Q: An arginine juts from a target loop, just past an exposed strand edge. It belongs to a rice (Oryza) protein, the retrovirus-related Pol polyprotein from transposon TNT 1-94-like beta-barrel domain-containing protein.

The target sequence: MASSASWPALGVSPEEAGKGKWYIATAATNHMTNDKSLISDLKPVADGRNIIADGNGAGLKVQGRGAVNTETVVLPAEVWYVPEIDENLVSVDQLNELGLSISIGRGVCTVTRVSDGSVVGKARRSGGVYEVEFLKVPLN

The starting 78-residue minibinder: QRFYGMSREGLLAELARAEEIFERRRNESPPSHEDFAYLFELFEALDELFDEGEISEEEYEEINRRLQALFDEVLRRN

Backbone model:
Amino acid sequence: MASSASWPALGVSPEEAGKGKWYIATAATNHMTNDKSLISDLKPVADGRNIIADGNGAGLKVQGRGAVNTETVVLPAEVWYVPEIDENLVSVDQLNELGLSISIGRGVCTVTRVSDGSVVGKARRSGGVYEVEFLKVPLN
Amino acid sequence: QRFYGMSREGLLAELARAEEIFERRRNESPPSHEDFAYLFELFEALDELFDEGEISEEEYEEINRRLQALFDEVLRRN
């Protein structure tokens, strides 16, 4: 069962969350955005796919998938378009599956490619959540 | 903030308790998002104690290493 749509990264009140920002999410199976304009090559997802939200059986619609390629955030595949989600989310599970490690300390979450130790991303804690400063996930 | 105002000794006790609980649960159930949230709160408490001058840099790094090991274990089992 997927964890709730209410992720620990969403502990910040809506008034404090910035529009268009990305947050590290430990409960999300996929990267997600509510902004269709960020997704290139938007493609349909399997019919009727929902993610499980907080509460019994309610779900948010996944309405597309693709890549994100912005100045500060590059997620080359499998970002879901979920218009009803409150924030853009980076999935720790997807990063881990791609051989990227995540370390946390001194208010910073650092994403490192395990194969060569290079830093590919950084997020900084603000109000109990980690807001991405940059994240450039490599294609391989 | 779940652990606001936690003492150095309180953080060490909570960390030891977390390590014991995760060891006992090792093969019984998968981790949940509540485990991640709990660990994030401990990372925050550690940072607050360090910023307040309550723990040394050496203590910070040792506690951080232990927390990171728990986080990595929860992530691997997720």

How do they meet?

A: The binder's second and third helices lie against that arginine, Arg106, and the target strand carrying Ile102 and Ile104. All structures and binding outcomes here are computed, not measured.

Q: The starting design is the current lead. Binder Asn64 and Gln68 hydrogen-bond to that strand's backbone, and Asn78 to target Asp93. Is Asn64→Thr + Gln68→Leu + Asn78→Arg predicted to bind worse?

A: Yes, far worse, with no reliable bound arrangement. Lost hydrogen bonds may be responsible, but no single change can be blamed.

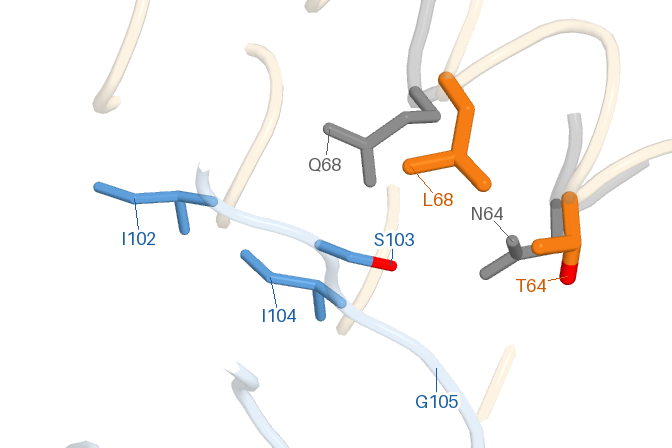
Gln68→Leu and Asn64→Thr beside target Ile102 to Gly105, with old side chains gray, new ones orange and target residues blue. Here and below, any dashes link polar atoms that lie close in one sampled model; the text goes by what most predictions agree on, which may be fewer bonds.

Q: Glu48, on helix 2, has no lasting target contact. True or false: Glu48→Asp boosts predicted affinity.

A: False; it stays about level. Asp48 forms a salt bridge with target Arg125, which apparently adds little here.

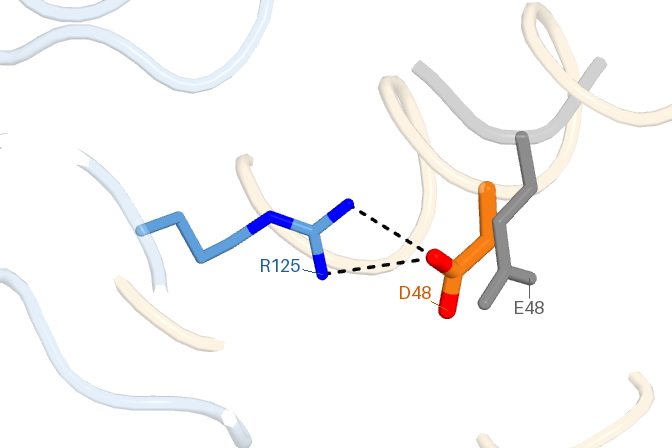
Glu48→Asp beside target Arg125.

Q: Gln68, on helix 3, bonds to the backbone of target Ile102 and Ile104 and rests against Ser103. Which way does Gln68→Ser push binding?

A: Downward, in the prediction. Serine only grazes Ile104 and is probably too short to reach across to the strand.

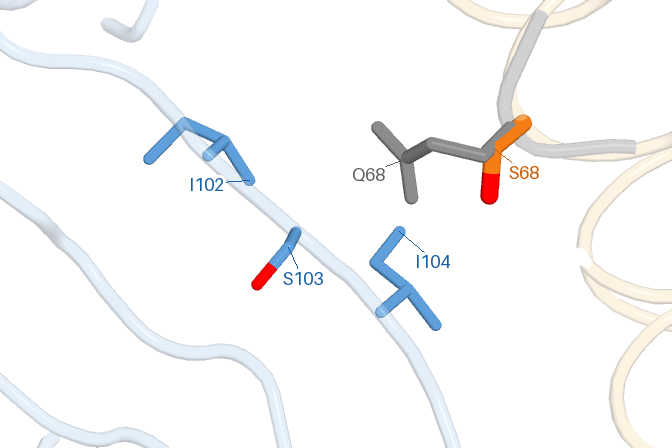
Gln68→Ser beside target Ile102, Ser103 and Ile104.

Q: Is Asn64→Ile, replacing the amide bonded to target Ile104's backbone, bad news?

A: Yes, predicted binding weakens. Isoleucine just brushes target Ile104 and Gly105, and its side chain cannot hydrogen-bond, which likely explains the loss.

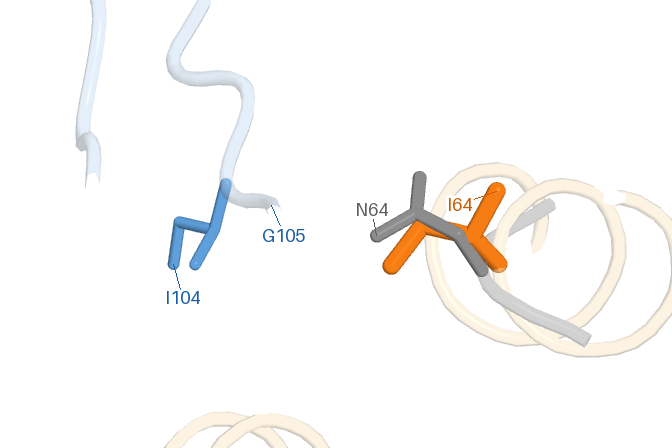
Asn64→Ile beside target Ile104 and Gly105.

Q: Leu75, late in helix 3, lies against target Val92 and Asn96. With Leu75→Asn, is predicted binding increased, decreased or unchanged?

A: Decreased. Asn75 touches Asn96 and bonds to it through its own backbone, but leaves Val92, suggesting that nonpolar contact matters.

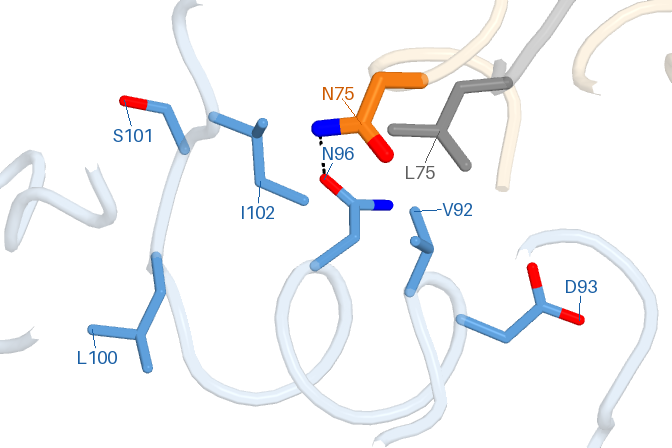
Leu75→Asn near target Val92, Asp93, Asn96 and Ile102.

Q: Asp47 bonds to the backbone of target Arg106 and Gly107 and pairs with Arg125. Tyr60 leans on target Arg106 and bonds to its backbone, while Asn78 bonds to target Asp93. Is Asp47→Gln + Tyr60→Gln + Asn78→His worse than the current lead?

A: Yes, it is predicted to be much worse, and finds no dependable placement. Disturbing the grip on the Arg106 loop is a plausible cause.

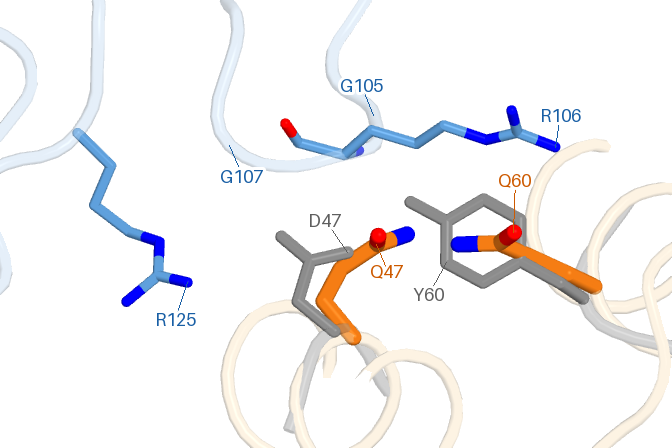
Asp47→Gln and Tyr60→Gln, overlaid on the earlier pose, near target Arg106, Gly107 and Arg125.

Q: His33, on helix 2, touches target Ala27. True or false: His33→Leu raises affinity.

A: False; computed affinity holds about steady. Leucine touches Ala27 too, so either side chain seems adequate.

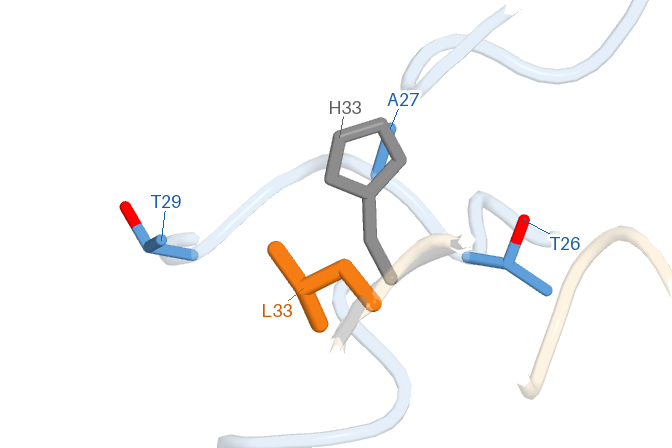
His33→Leu near target Thr26, Ala27 and Thr29, with the old binder overlaid on the new pose.

Q: In which direction does Tyr60→Leu move binding, given that this helix 3 tyrosine lies along target Arg106 and bonds to its backbone?

A: Sharply downward, by prediction. Leucine hardly reaches Arg106, and the binder shifts. New contacts form, including His33 with target Asp93, but Glu61 loses its salt bridge to target Arg106 and Gln68 its bond to target Ile104. Tyrosine's reach and hydroxyl probably hold the binder in register.

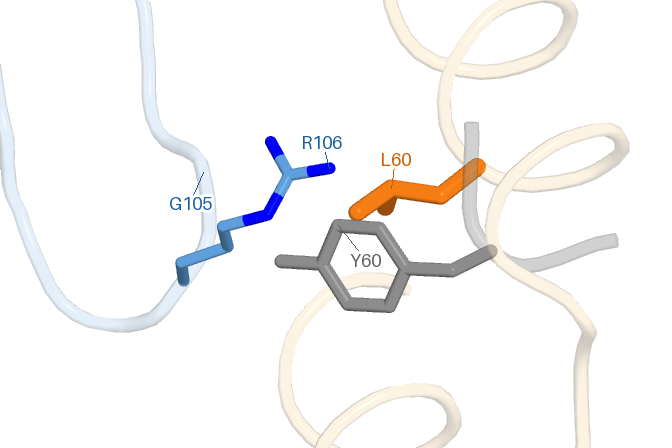
Tyr60→Leu beside target Gly105 and Arg106.

Q: Phe43 contacts target Ile104, Glu44 target Arg125, and Leu75 target Val92 and Asn96. Is Phe43→Leu + Glu44→Asp + Leu75→Tyr bad news for predicted binding?

A: Yes, very bad. No convincing complex emerges. Less bulk at 43 and more at 75 might spoil the fit, but this step cannot separate the changes.

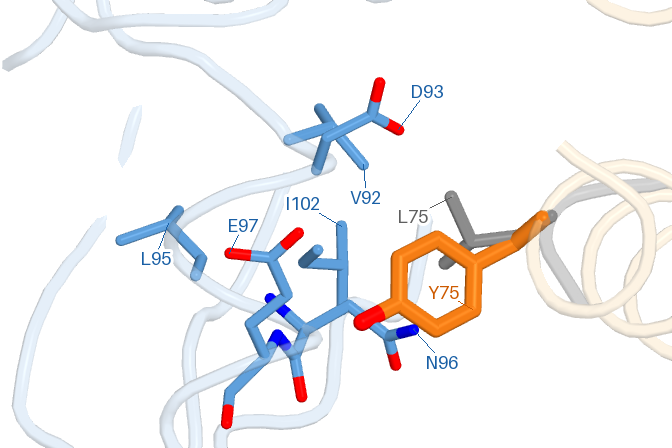
Leu75→Tyr, overlaid on the earlier pose, near target Val92, Asn96 and Ile102.

Q: Asn64→Phe puts a ring where the amide bonds to target Ile104's backbone. Is modelled binding increased, decreased or unchanged?

A: Greatly decreased, and the binder's position becomes uncertain. The ring cannot make that bond and may also crowd the strand, which would explain its faring worse than isoleucine.

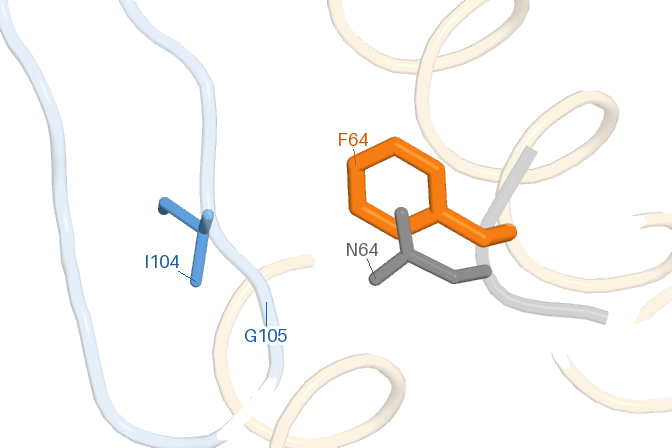
Asn64→Phe beside target Ile104 and Gly105.

Q: Phe40 nestles against target Thr26, Ile104 and Tyr130, Glu57 pairs with target Arg106, and Gln68 bonds to the strand. Does Phe40→Met + Glu57→Leu + Gln68→Leu bind worse?

A: No, it is predicted to be roughly equivalent. Met40 keeps Ile104 and Tyr130, Leu57 skims Arg106, and Leu68 covers target Ser103 and Ile104. Nonpolar packing may offset the lost polar contacts, something serine at 68 could hardly supply.

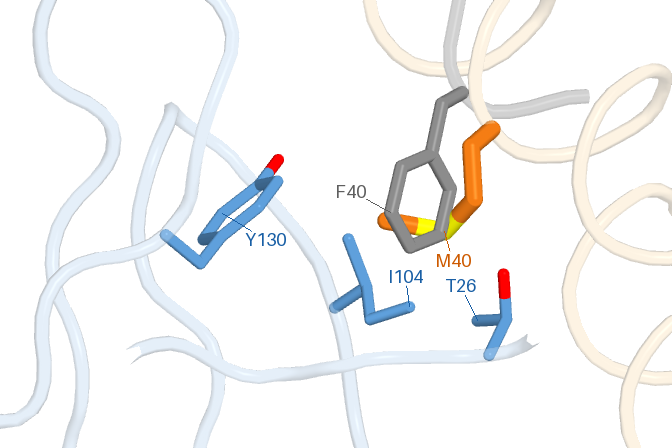
Phe40→Met beside target Thr26, Ile104 and Tyr130.

Q: Phe71, on helix 3, covers target Ile102 and Ile104. True or false: Phe71→Asn improves affinity.

A: False; predicted affinity falls steeply. Asn71 bonds to Ile102's backbone, but the binder moves, losing Gln68's bond there, Asp47's salt bridge to target Arg125 and Phe36's contact with target Thr26. These isoleucines seem to need a large hydrophobic partner.

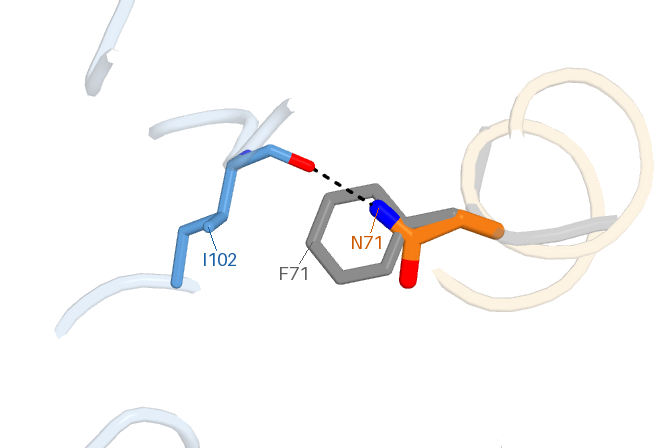
Phe71→Asn beside target Ile102, with the old binder overlaid on the new pose.

Q: Glu44 touches target Arg125, while Asp47 and Tyr60 hold the Arg106 loop. Where does Glu44→Asp + Asp47→Gly + Tyr60→Phe send predicted binding?

A: Far downward, with no trustworthy docked structure. The carboxylate and hydroxyl that bond to the loop's backbone vanish together, a likely though unisolated cause.

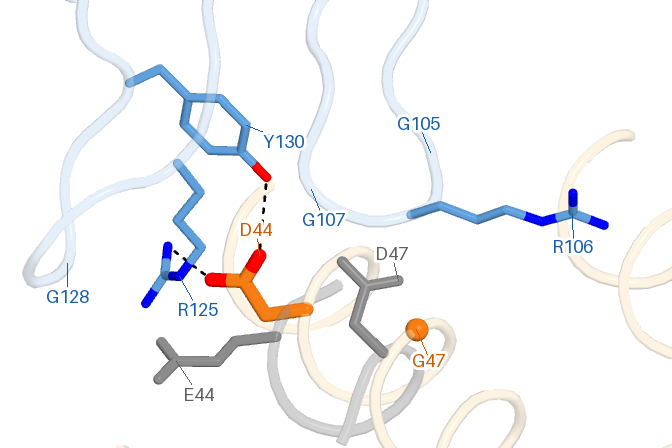
Asp47→Gly and Glu44→Asp near target Arg106, Gly107, Arg125 and Tyr130.

Q: Asp47 engages that loop and target Arg125, Glu61 pairs with target Arg106, and Asn64 bonds to target Ile104. Is Asp47→Glu + Glu61→Arg + Asn64→Arg bad news?

A: Yes, expected binding drops. Glu47 and Arg64 preserve the backbone bonds, but the Arg125 salt bridge goes, and Arg61 puts positive charge beside Arg106. Poorer charge matching may be the cost.

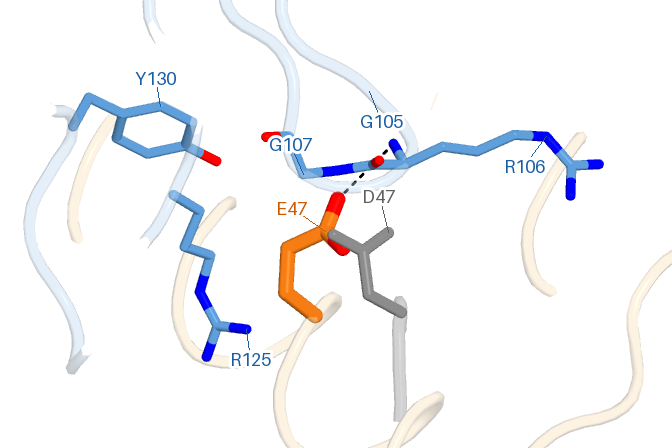
Asp47→Glu near target Arg106, Gly107 and Arg125.

Q: Phe36, on helix 2, rests on target Thr26. Does Phe36→Asn leave predicted binding increased, decreased or unchanged?

A: Essentially unchanged. Asn36 still touches Thr26, both it and binder His33 bond to target Asp93, and His33 reaches target Thr29. The ring appears dispensable.

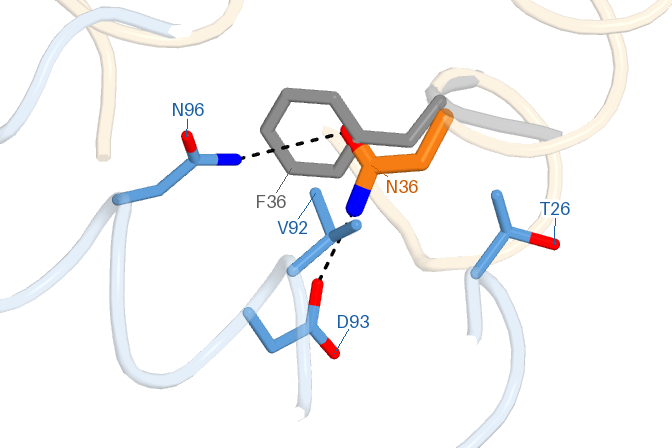
Phe36→Asn near target Thr26 and Asp93, with the old binder overlaid on the new pose.

Q: Is His33→Gln, at the contact with target Ala27, worse than the current lead?

A: No, the predictions are comparable. Gln33 keeps that contact, while Asn78 gains a bond to target Thr26's backbone and Leu75 slips off target Asn96, perhaps an even trade. The starting design remains the current lead.

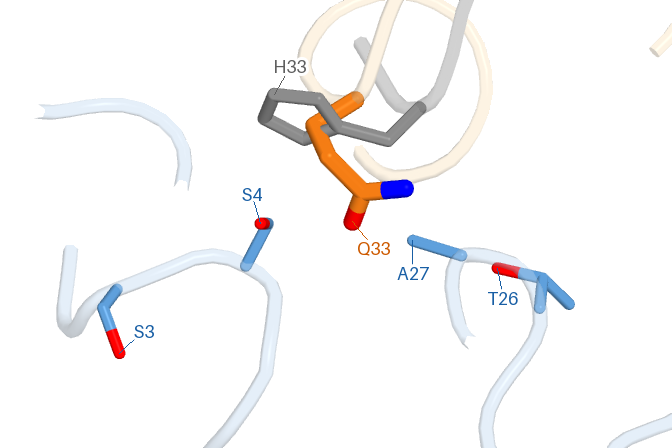
His33→Gln near target Ser3, Ser4, Thr26 and Ala27.

Q: Ala37, on helix 2, makes no consistent target contact. True or false: Ala37→Asp boosts affinity.

A: True, predicted affinity rises. Aspartate hydrogen-bonds to target Thr26, apparently adding a contact without sacrificing one. This variant becomes the current lead.

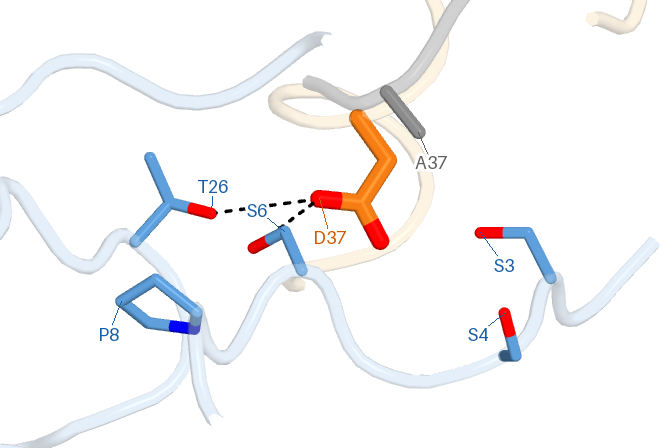
Ala37→Asp near target Ser4, Ser6, Pro8 and Thr26.

Q: With Asp37 kept, Phe36 touches target Thr26, Glu44 touches target Arg125, and Glu48 has no stable partner. Which way does Phe36→Ile + Glu44→Gly + Glu48→Asp push predicted binding?

A: Upward, and all three changes carry forward. Ile36 keeps Thr26, Gly44 scarcely meets Arg125, and Asp48 takes over the Arg125 salt bridge from Asp47, which also loses its bond to Arg106's backbone. His33 gains bonds to target Ala27 and Asp93, and Phe40 reaches target Ile24. Glu48→Asp alone is neutral in the starting design, so the gain may lie in the other changes or the combination.

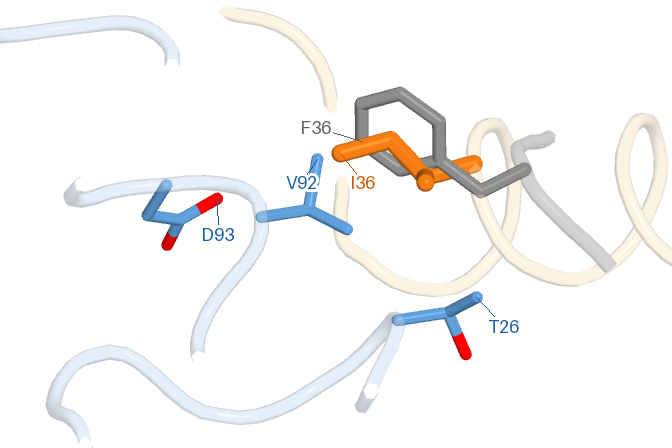
Phe36→Ile beside target Thr26, Val92 and Asp93.

Q: Which design is best overall?

A: The one carrying Phe36→Ile + Ala37→Asp + Glu44→Gly + Glu48→Asp. It is predicted to bind far better than the start, with a confidently modelled interface.

Its sequence: QRFYGMSREGLLAELARAEEIFERRRNESPPSHEDIDYLFELFGALDDLFDEGEISEEEYEEINRRLQALFDEVLRRN

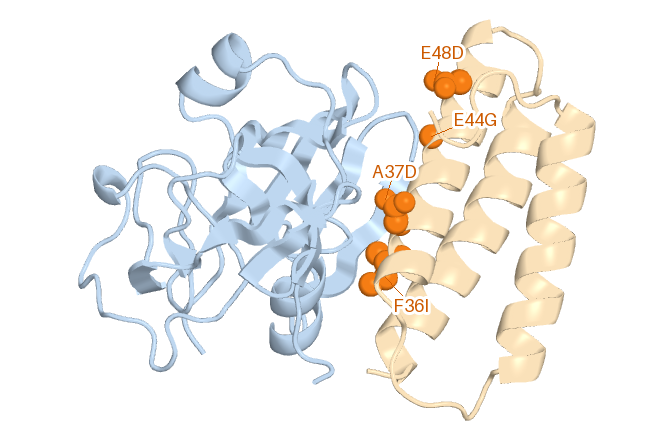
The final complex, with the target pale blue, the binder pale orange and side chains that differ from the start as orange spheres.

Q: What does this target want from a binder?

A: The predictions favor side chains that hydrogen-bond to the target's exposed backbone: binder Tyr60 and Asp47 at the Arg106 loop, and Asn64 and Gln68 along the strand, although leucine at 68 is tolerated in one combination. They favor hydrophobic cover from binder Phe40, Phe43, Phe71 and Leu75 over target Ile104, Ile102 and Val92. Acidic side chains suit the target's Arg106 and Arg125, and binder Asp37 suits its Thr26. Binder positions 33 and 36 accept varied chemistry.

They disfavor leucine at 60, hydrophobic side chains at 64, serine at 68, a small polar residue at 71 or 75 and, less certainly, positive charge beside target Arg106.